Reshaping an antibody against the sulfur transfer protein DsrC

The starting design was an antibody Fv modelled against DsrC from Lauvirus lau218, with its third heavy-chain loop at the centre of the interface. All structures and binding effects here are model predictions, not experimental findings.

Target: MGLDRTGNGYLIDPTIWSEEVMHEMAKEDELKLTDSMVTQITKAREYFEENSSVPPIRTFAKYVGIDKGKLFKEWLTGPMKPITKYGGMPQPTGCV

Starting design: VH: EVQLVESGGGLVQPGGSLRLSCAASGFSIRYHMMSWVRQAPGKGLEWVSVIGLSGSTYYADSVKGRFTISRHNSKNTLYLQMNSLRAEDTAVYYCARNFFAFRVWGQGTTVTVSS VL: DIVMTQSPSFLSASVGDRVTITCRASQGLRDYFFAWYQQKPGKAPKLLIYAASLLKSGVPSRFSGSGSGTEFTLTISSLQPEDFATYYCQQSDKLTQLTFGQGTKLEIK

This is the structural model for those sequences.
Amino acid sequence: MGLDRTGNGYLIDPTIWSEEVMHEMAKEDELKLTDSMVTQITKAREYFEENSSVPPIRTFAKYVGIDKGKLFKEWLTGPMKPITKYGGMPQPTGCV
Amino acid sequence: EVQLVESGGGLVQPGGSLRLSCAASGFSIRYHMMSWVRQAPGKGLEWVSVIGLSGSTYYADSVKGRFTISRHNSKNTLYLQMNSLRAEDTAVYYCARNFFAFRVWGQGTTVTVSS
Amino acid sequence: DIVMTQSPSFLSASVGDRVTITCRASQGLRDYFFAWYQQKPGKAPKLLIYAASLLKSGVPSRFSGSGSGTEFTLTISSLQPEDFATYYCQQSDKLTQLTFGQGTKLEIK
């Protein structure tokens, strides 16, 4: 299934998101999501539904009860970009 | 194939109760916010209730205290328990999957509250 | 609650016309949390536009959305016979308290 994604890999239409789409996005990026990663993505979506924003890494680590260093080791990068991307949340706008 | 199918609508007297069901297929409801939206005859859309990922529930003021949204994850089914029904609750009731917008809707089930 | 007011409530137009429907919110909204829906008689609504201006996949390019803050516009650039429907705006700026506009019924002559 070919997904329409931005150059940075975010869904162009995030309203199509589902658990199947999540796994397909990861597969296109040559990553198999672990159960821990799926739980983290789900928790980030939970946070987003209550706060209308993606949490910063420090807040997220506390929210999920997972050490920040362990999150970084698991994702091999800063974890919030892939979590946001695979969770169908909007790409953060950081330019001010 | 993503699909939502509502059932359980019918004719009921004021003060009565009904339980609506919404069977989901093609996705697992435990990963999504799920809502009920209703439409009275000839009227516009009215959001009724939502259940979030944490199991937290929220209601429109017009139904608060009378309606209860719930889900059963292993049955992949959303429910709306409607108590103390009033004539103004007469509507088509849709279930819908939401996060930013309602992309997936059922066909609706009709509730008629009449003496 | 955020009140969503559409204008006009009723509109009659000819095939080929440019049609504009406006939605006003009682307080400012973040654009990402604003959507437009189309509903044909006897059918469930369907999503046209999300995030104020982004077309849902498969929606014809004659549909467009614009606006921000408190005023949003749906435009149909060249009306087709299949566009006979009622149109709703909707806000989800608070994801747990959603509201719709009252609807705009579009008739095609």
């Amino acid at each position: 299934m070919g997904l329409d994604r931005t150059g940075n890999g975010y869904l162009i239409d995030p309203t199509i998101w589902s658990e199947e789409v999540m796994h397909e996005m990861a597969k296109e990026d040559e990553l198999k999501l672990t159960d821990s990663m799926v739980t983290q993505i789900t928790k980030a979506r939970e946070y987003f539904e209550e706060n209308s924003s993606v949490p910063p890494i420090r807040t997220f680590a506390k929210y999920v009860g997972i050490d920040k260093g362990k999150l970084f080791k698991e994702w091999l990068t800063g974890p919030m970009k892939p979590i946001t991307k695979y969770g169908g949340m909007p790409q953060p706008t950081g330019c001010v | 194939e993503v699909q939502l199918v509502e059932s359980g609508g019918g004719l009921v007297q004021p003060g009565g109760s009904l339980r609506l069901s919404c069977a989901a297929s093609g996705f697992s409801i435990r990963y999504h916010m799920m809502s009920w939206v209703r439409q009275a005859p000839g009227k516009g859309l009215e959001w009724v209730s939502v259940i979030g990922l944490s199991g937290s529930t929220y209601y429109a003021d017009s139904v608060k205290g009378r309606f209860t949204i719930s889900r059963h994850n292993s049955k992949n089914t959303l429910y709306l328990q409607m108590n103390s029904l009033r004539a103004e609750d007469t509507a088509v009731y849709y279930c819908a999957r939401n996060f930013f917008a309602f992309r997936v809707w059922g066909q609706g089930t009709t509730v008629t509250v009449s003496s | 609650d955020i009140v969503m007011t559409q204008s006009p409530s009723f509109l009659s137009a000819s095939v080929g016309d440019r049609v504009t429907i406006t939605c006003r919110a009682s307080q400012g909204l973040r654009d990402y949390f604003f959507a437009w829906y189309q509903q044909k008689p006897g059918k469930a609504p369907k999503l046209l536009i999300y995030a104020a201006s982004l077309l849902k996949s498969g929606v014809p390019s004659r549909f467009s959305g614009s606006g921000s803050g408190t005023e949003f516009t749906l435009t149909i650039s060249s009306l087709q016979p299949e566009d006979f429907a009622t149109y709703y705006c909707q806000q989800s700026d608070k994801l747990t308290q959603l509201t719709f506009g009252q609807g705009t019924k579009l008739e095609i002559k």

Numbering runs sequentially along each chain, and residues without a chain label belong to the target. Heavy-chain F99 and F100 lay against a patch including P14, F48 and P90. The second heavy-chain loop faced the acidic E46, E49 and E50, while the light chain reached D13 and S52. Each mutant was compared with the best design so far, the parent sequence.

The first mutant combined heavy-chain F100→Y, where phenylalanine packed on P14, F48 and P90, with light-chain K56→A, which grazed D13. The predicted effect on binding was strongly favorable, and this became the parent sequence. Tyrosine kept the packing and added a hydrogen bond to the G88 backbone, a plausible source of the gain, though neither replacement was tested alone.

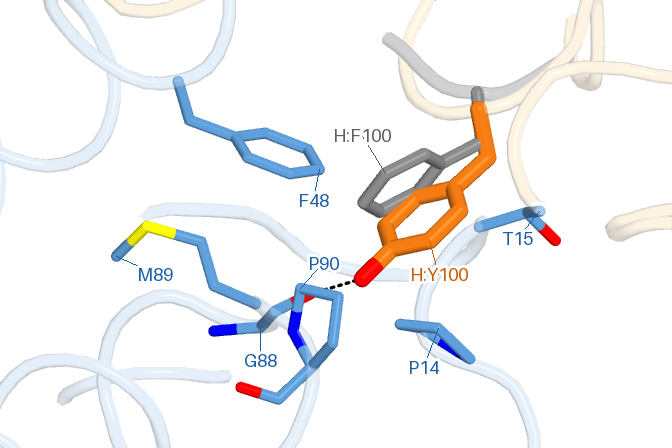
Heavy-chain F100→Y near P14, F48 and G88, with old side chains gray, new ones orange and target residues blue. In every panel, a dashed line is a polar contact in that particular model; the text follows the consensus of the predictions, so the two can differ.

Next came heavy-chain Y31→N, against W17 and E19; light-chain F33→Y, against F48 and S52; and light-chain Y50→M, against I12 through T15. Following these replacements, predicted binding was far worse. New hydrogen bonds to E19 and S52 apparently could not offset lost contacts with W17, I12 and T15.

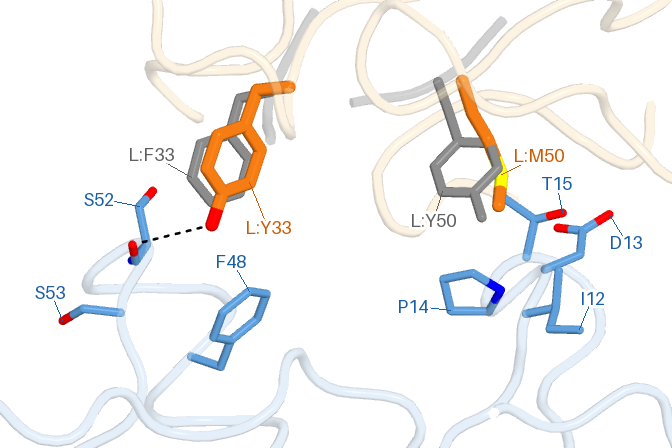
Light-chain Y50→M and F33→Y near D13, P14, F48 and S52.

Heavy-chain Y58→L, Y100→F and R103→K changed residues that hydrogen-bonded to E50, G88 and T15, respectively, with the arginine also salt-bridging D13. On this prediction, binding would be weaker. All those polar links vanished. Lysine kept the charge but presumably lacked arginine's reach and branched tip.

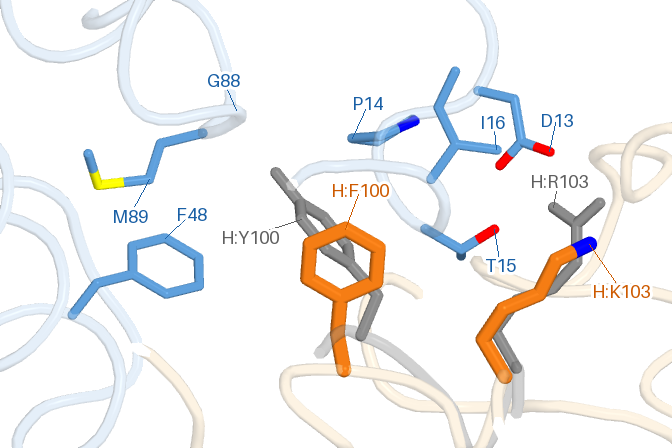
Heavy-chain Y100→F and R103→K near D13, T15 and G88.

Heavy-chain M33→R and L53→M replaced residues that both packed on E49, with the leucine also touching R45 and E46. The result was a looser predicted binder. Arginine salt-bridged E49, but methionine lost E46 and heavy-chain F99 slipped off P14 and W17, perhaps outweighing the new charge pair.

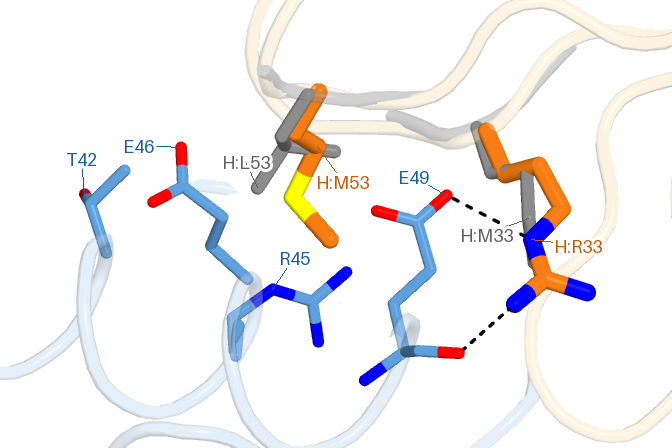
Heavy-chain L53→M and M33→R near R45, E46 and E49.

Another mutant paired heavy-chain Y31→L, against W17 and E19, with heavy-chain F99→N, whose ring touched P14, W17, R45, F48 and G88. These made the antibody bind worse in the model. Leucine preserved its contacts, so suspicion fell on asparagine, which traded broad packing for backbone hydrogen bonds to T15 and W17.

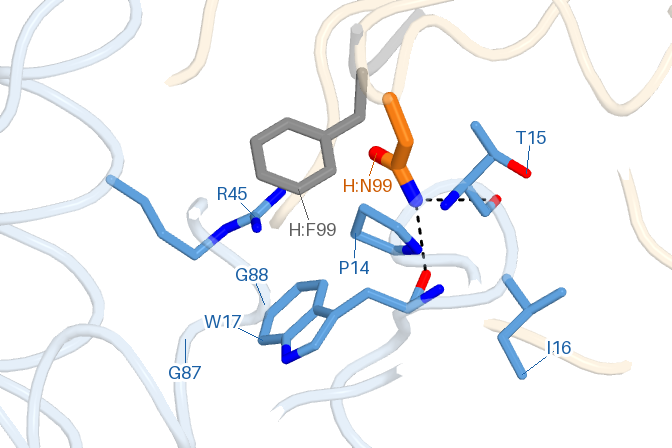
Heavy-chain F99→N near P14, T15 and W17.

Heavy-chain S54→K, beside E46 and E50, came with light-chain R30→N, hydrogen-bonded to S52, and light-chain Y32→K, on P90. The predicted effect was favorable, and all were carried forward. The lysines kept the packing on E46 and P90, although the old hydrogen bonds to E50 and S52 disappeared. Light-chain D93 gained one to S52, and positive charge near the glutamates may have helped.

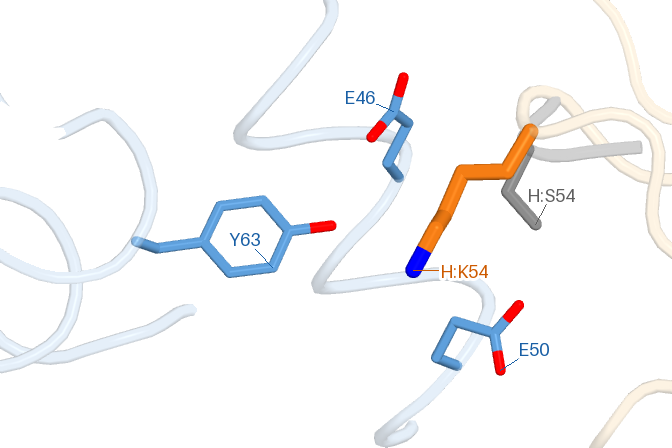
Heavy-chain S54→K near E46 and E50.

Heavy-chain M33→R, on E49, returned alongside light-chain F33→I, on F48 and S52, and light-chain S57→D, hydrogen-bonded to D13. Afterwards, the target was predicted to be bound much less well. Isoleucine made no lasting contact, and aspartate brought negative charge near D4, both likely costs.

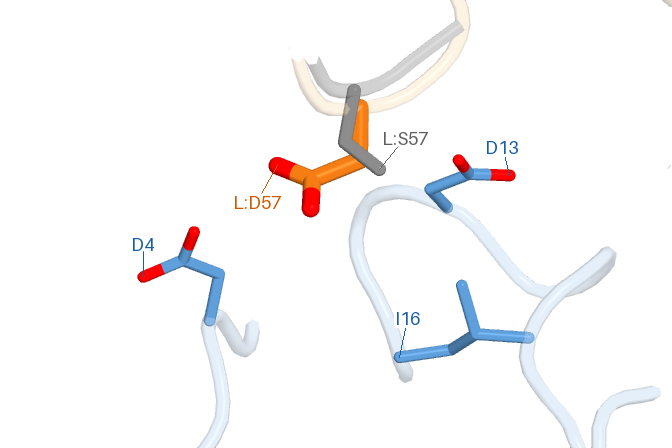
Light-chain S57→D near D4 and D13.

Light-chain F33→N and Y50→K removed the rings facing F48 and P14, respectively. On this prediction, binding would be far weaker. Lysine salt-bridged D13 but left P14, and asparagine lost hold of the target, suggesting that charge pairing could not replace ring packing.

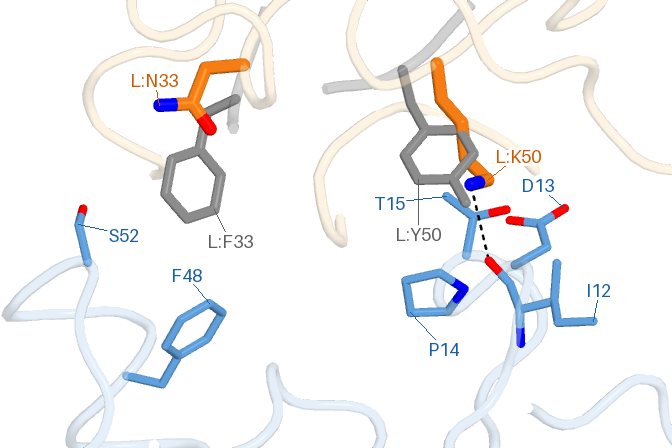
Light-chain Y50→K and F33→N near D13, P14 and F48.

Heavy-chain Y100→F, at the G88 hydrogen bond, was joined by light-chain K94→M, which skimmed E49 and S52, and light-chain L95→S, on E49. The resulting antibody was a much looser predicted binder. Methionine reached F48 and E49, but serine disengaged and the G88 bond was lost, probably the greater effects.

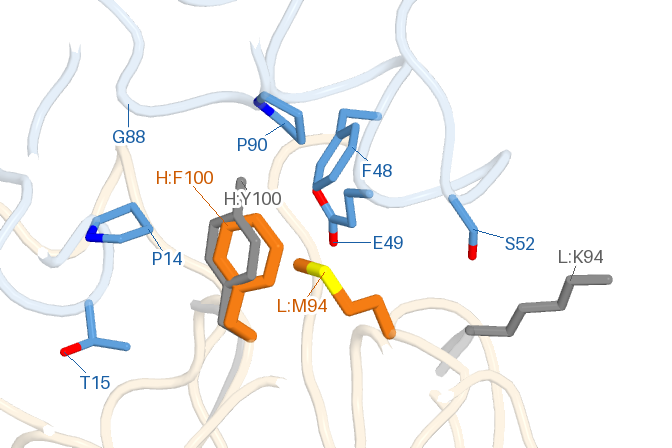
Heavy-chain Y100→F and light-chain K94→M near F48, E49 and G88.

Heavy-chain Y31→P, G52→L and R103→T altered residues lying on W17 and E19, brushing E49, and linking D13 and T15, respectively. They made modelled binding much worse. Proline kept its contacts and leucine packed on E49, but threonine gave up the salt bridge and hydrogen bond, the clearest likely cost.

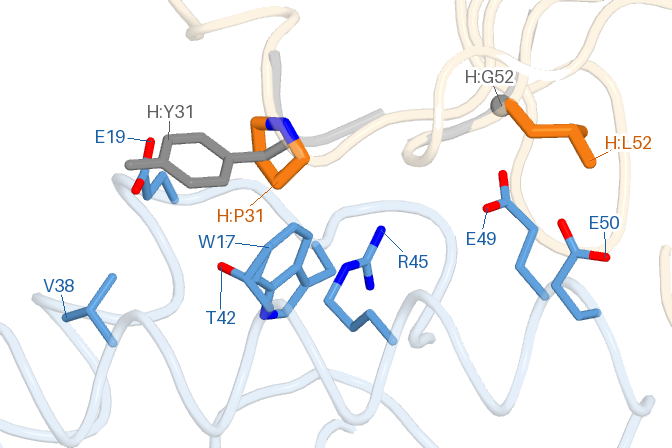
Heavy-chain Y31→P and G52→L near W17, E19 and E49.

Heavy-chain R97→P, hydrogen-bonded to the T15 backbone, was tried with heavy-chain F99→Y, in the central patch, and light-chain L95→W, on E49. The predicted effect was strongly detrimental. The complex could not be placed reliably, so the cause is uncertain, though proline might have distorted the loop.

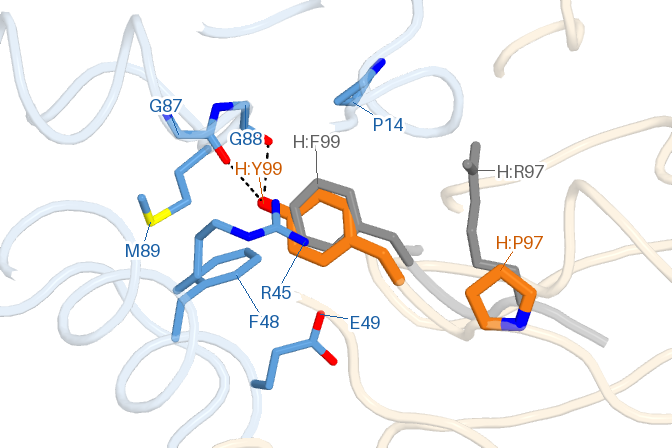
Heavy-chain F99→Y and R97→P near P14, R45 and F48.

Then came heavy-chain H32→F, on W17 and S18; heavy-chain L53→M, on R45, E46 and E49; and light-chain Y50→F, spanning I12 through T15. Following these replacements, predicted binding was better, giving a new parent sequence. Packing largely persisted, heavy-chain Y31 reached T42, and the I12 hydrogen bond proved dispensable. Phenylalanine may suit W17 better than histidine, but the contacts offer no clear explanation.

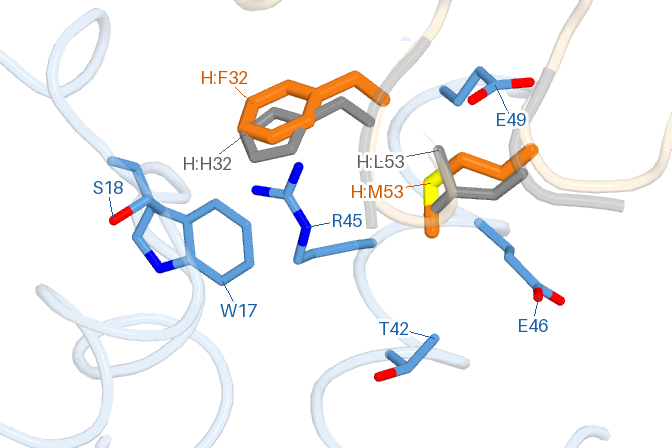
Heavy-chain L53→M and H32→F near W17, R45 and E49.

Heavy-chain R103→L and light-chain S57→N changed residues bonded to D13, while light-chain K94→N changed one packed on N51 and S52. On this prediction, binding would be much weaker. Leucine kept only its T15 packing and both asparagines made just glancing contact, so stripping D13 of its partners probably hurt.

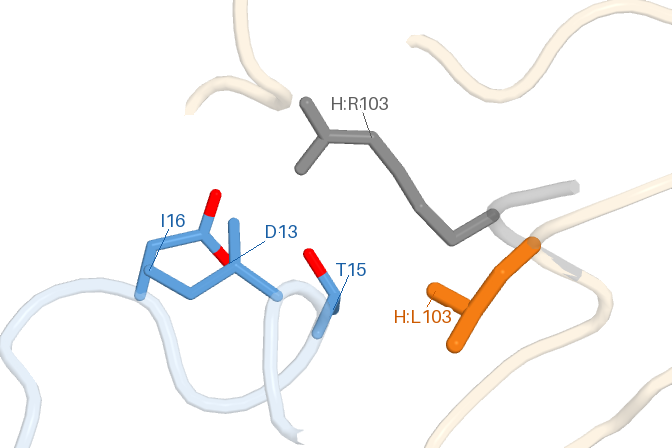
Heavy-chain R103→L near D13 and T15.

Heavy-chain F99→G and light-chain F33→H replaced two phenylalanines that met F48. This gave a far looser predicted binder. Glycine made no stable contact and histidine only brushed S52, likely leaving the hydrophobic centre poorly covered.

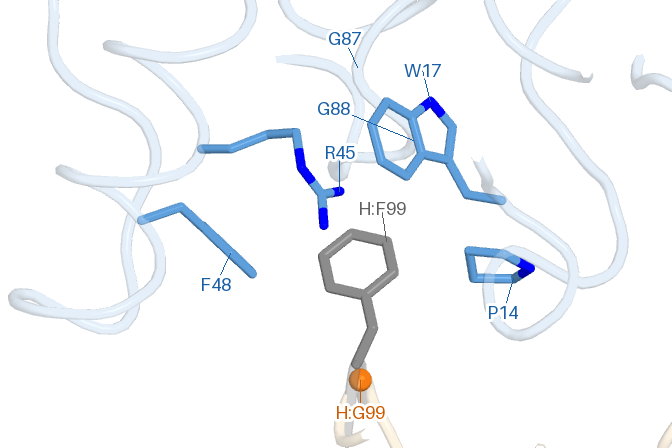
Heavy-chain F99→G near P14, W17 and F48.

Heavy-chain M33→R and G52→K, both by E49, accompanied light-chain F50→Y, on D13 through T15. Together they made the antibody bind worse in the model. Salt bridges formed with E49 and E50, and the I12 hydrogen bond returned. However, heavy-chain K54 lost the E50 salt bridge it had acquired, and heavy-chain F99 left P14 and W17, possibly reflecting crowding.

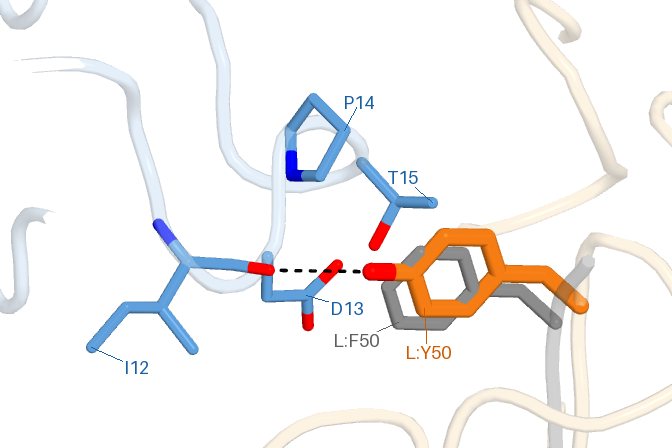
Light-chain F50→Y near I12, D13 and P14.

Heavy-chain F99→N, Y100→F and R103→S changed the residues providing central packing, the G88 hydrogen bond and the D13 salt bridge. The predicted effect was detrimental. Asparagine and serine found backbone hydrogen bonds around T15, apparently poor substitutes for those interactions.

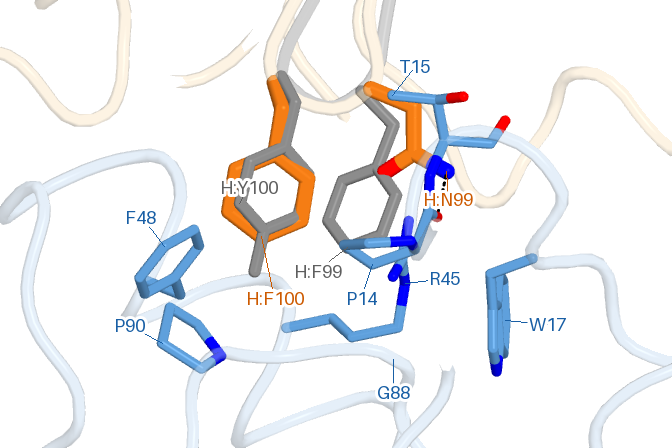
Heavy-chain F99→N and Y100→F near P14, T15 and G88.

Heavy-chain F99→N, in the central patch, was also combined with light-chain N30→D, grazing S52, and light-chain K94→E, on N51 and S52. Following these replacements, predicted binding was worse. Asparagine held only the P14 backbone, and both acids barely reached S52, again pointing to lost packing.

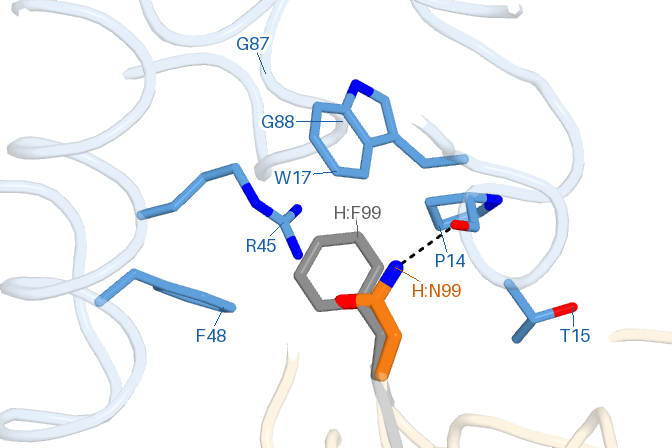
Heavy-chain F99→N near P14, W17 and F48.

The best design carried heavy-chain H32→F, L53→M, S54→K and F100→Y, plus light-chain R30→N, Y32→K, Y50→F and K56→A. It was predicted to bind far better than the start, with a confidently modelled interface.

Final design: VH: EVQLVESGGGLVQPGGSLRLSCAASGFSIRYFMMSWVRQAPGKGLEWVSVIGMKGSTYYADSVKGRFTISRHNSKNTLYLQMNSLRAEDTAVYYCARNFYAFRVWGQGTTVTVSS VL: DIVMTQSPSFLSASVGDRVTITCRASQGLNDKFFAWYQQKPGKAPKLLIFAASLLASGVPSRFSGSGSGTEFTLTISSLQPEDFATYYCQQSDKLTQLTFGQGTKLEIK

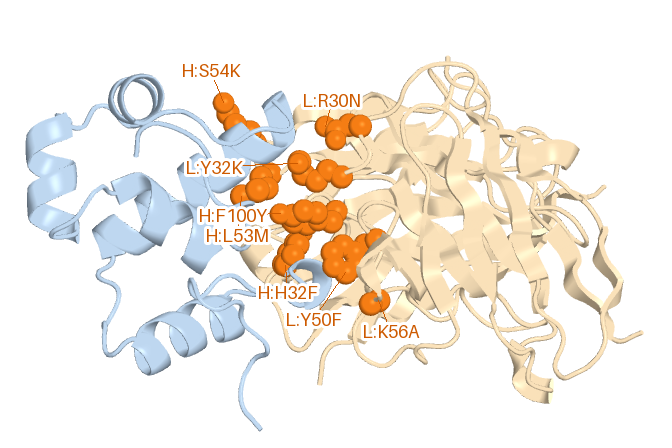
The whole final complex, with the target pale blue, the binder pale orange and changed side chains as orange spheres.

Because replacements always came in groups, the lessons are inferences. The predictions favor aromatic cover over P14, W17 and F48, especially phenylalanine at heavy-chain 99 and light-chain 33, with further rings at heavy-chain 31 and 32 and light-chain 50. They also favor specific polar partners: heavy-chain Y100 for the G88 backbone, heavy-chain R103 for D13 and T15, and light-chain S57 for D13.

Along the acidic helix, they favor methionines at heavy-chain 33 and 53 against E49 and lysine at heavy-chain 54 near E50. They argue against adding more positive side chains beside E49, placing an acid near D4, or trading the central rings for small polar residues, even when new hydrogen bonds appear.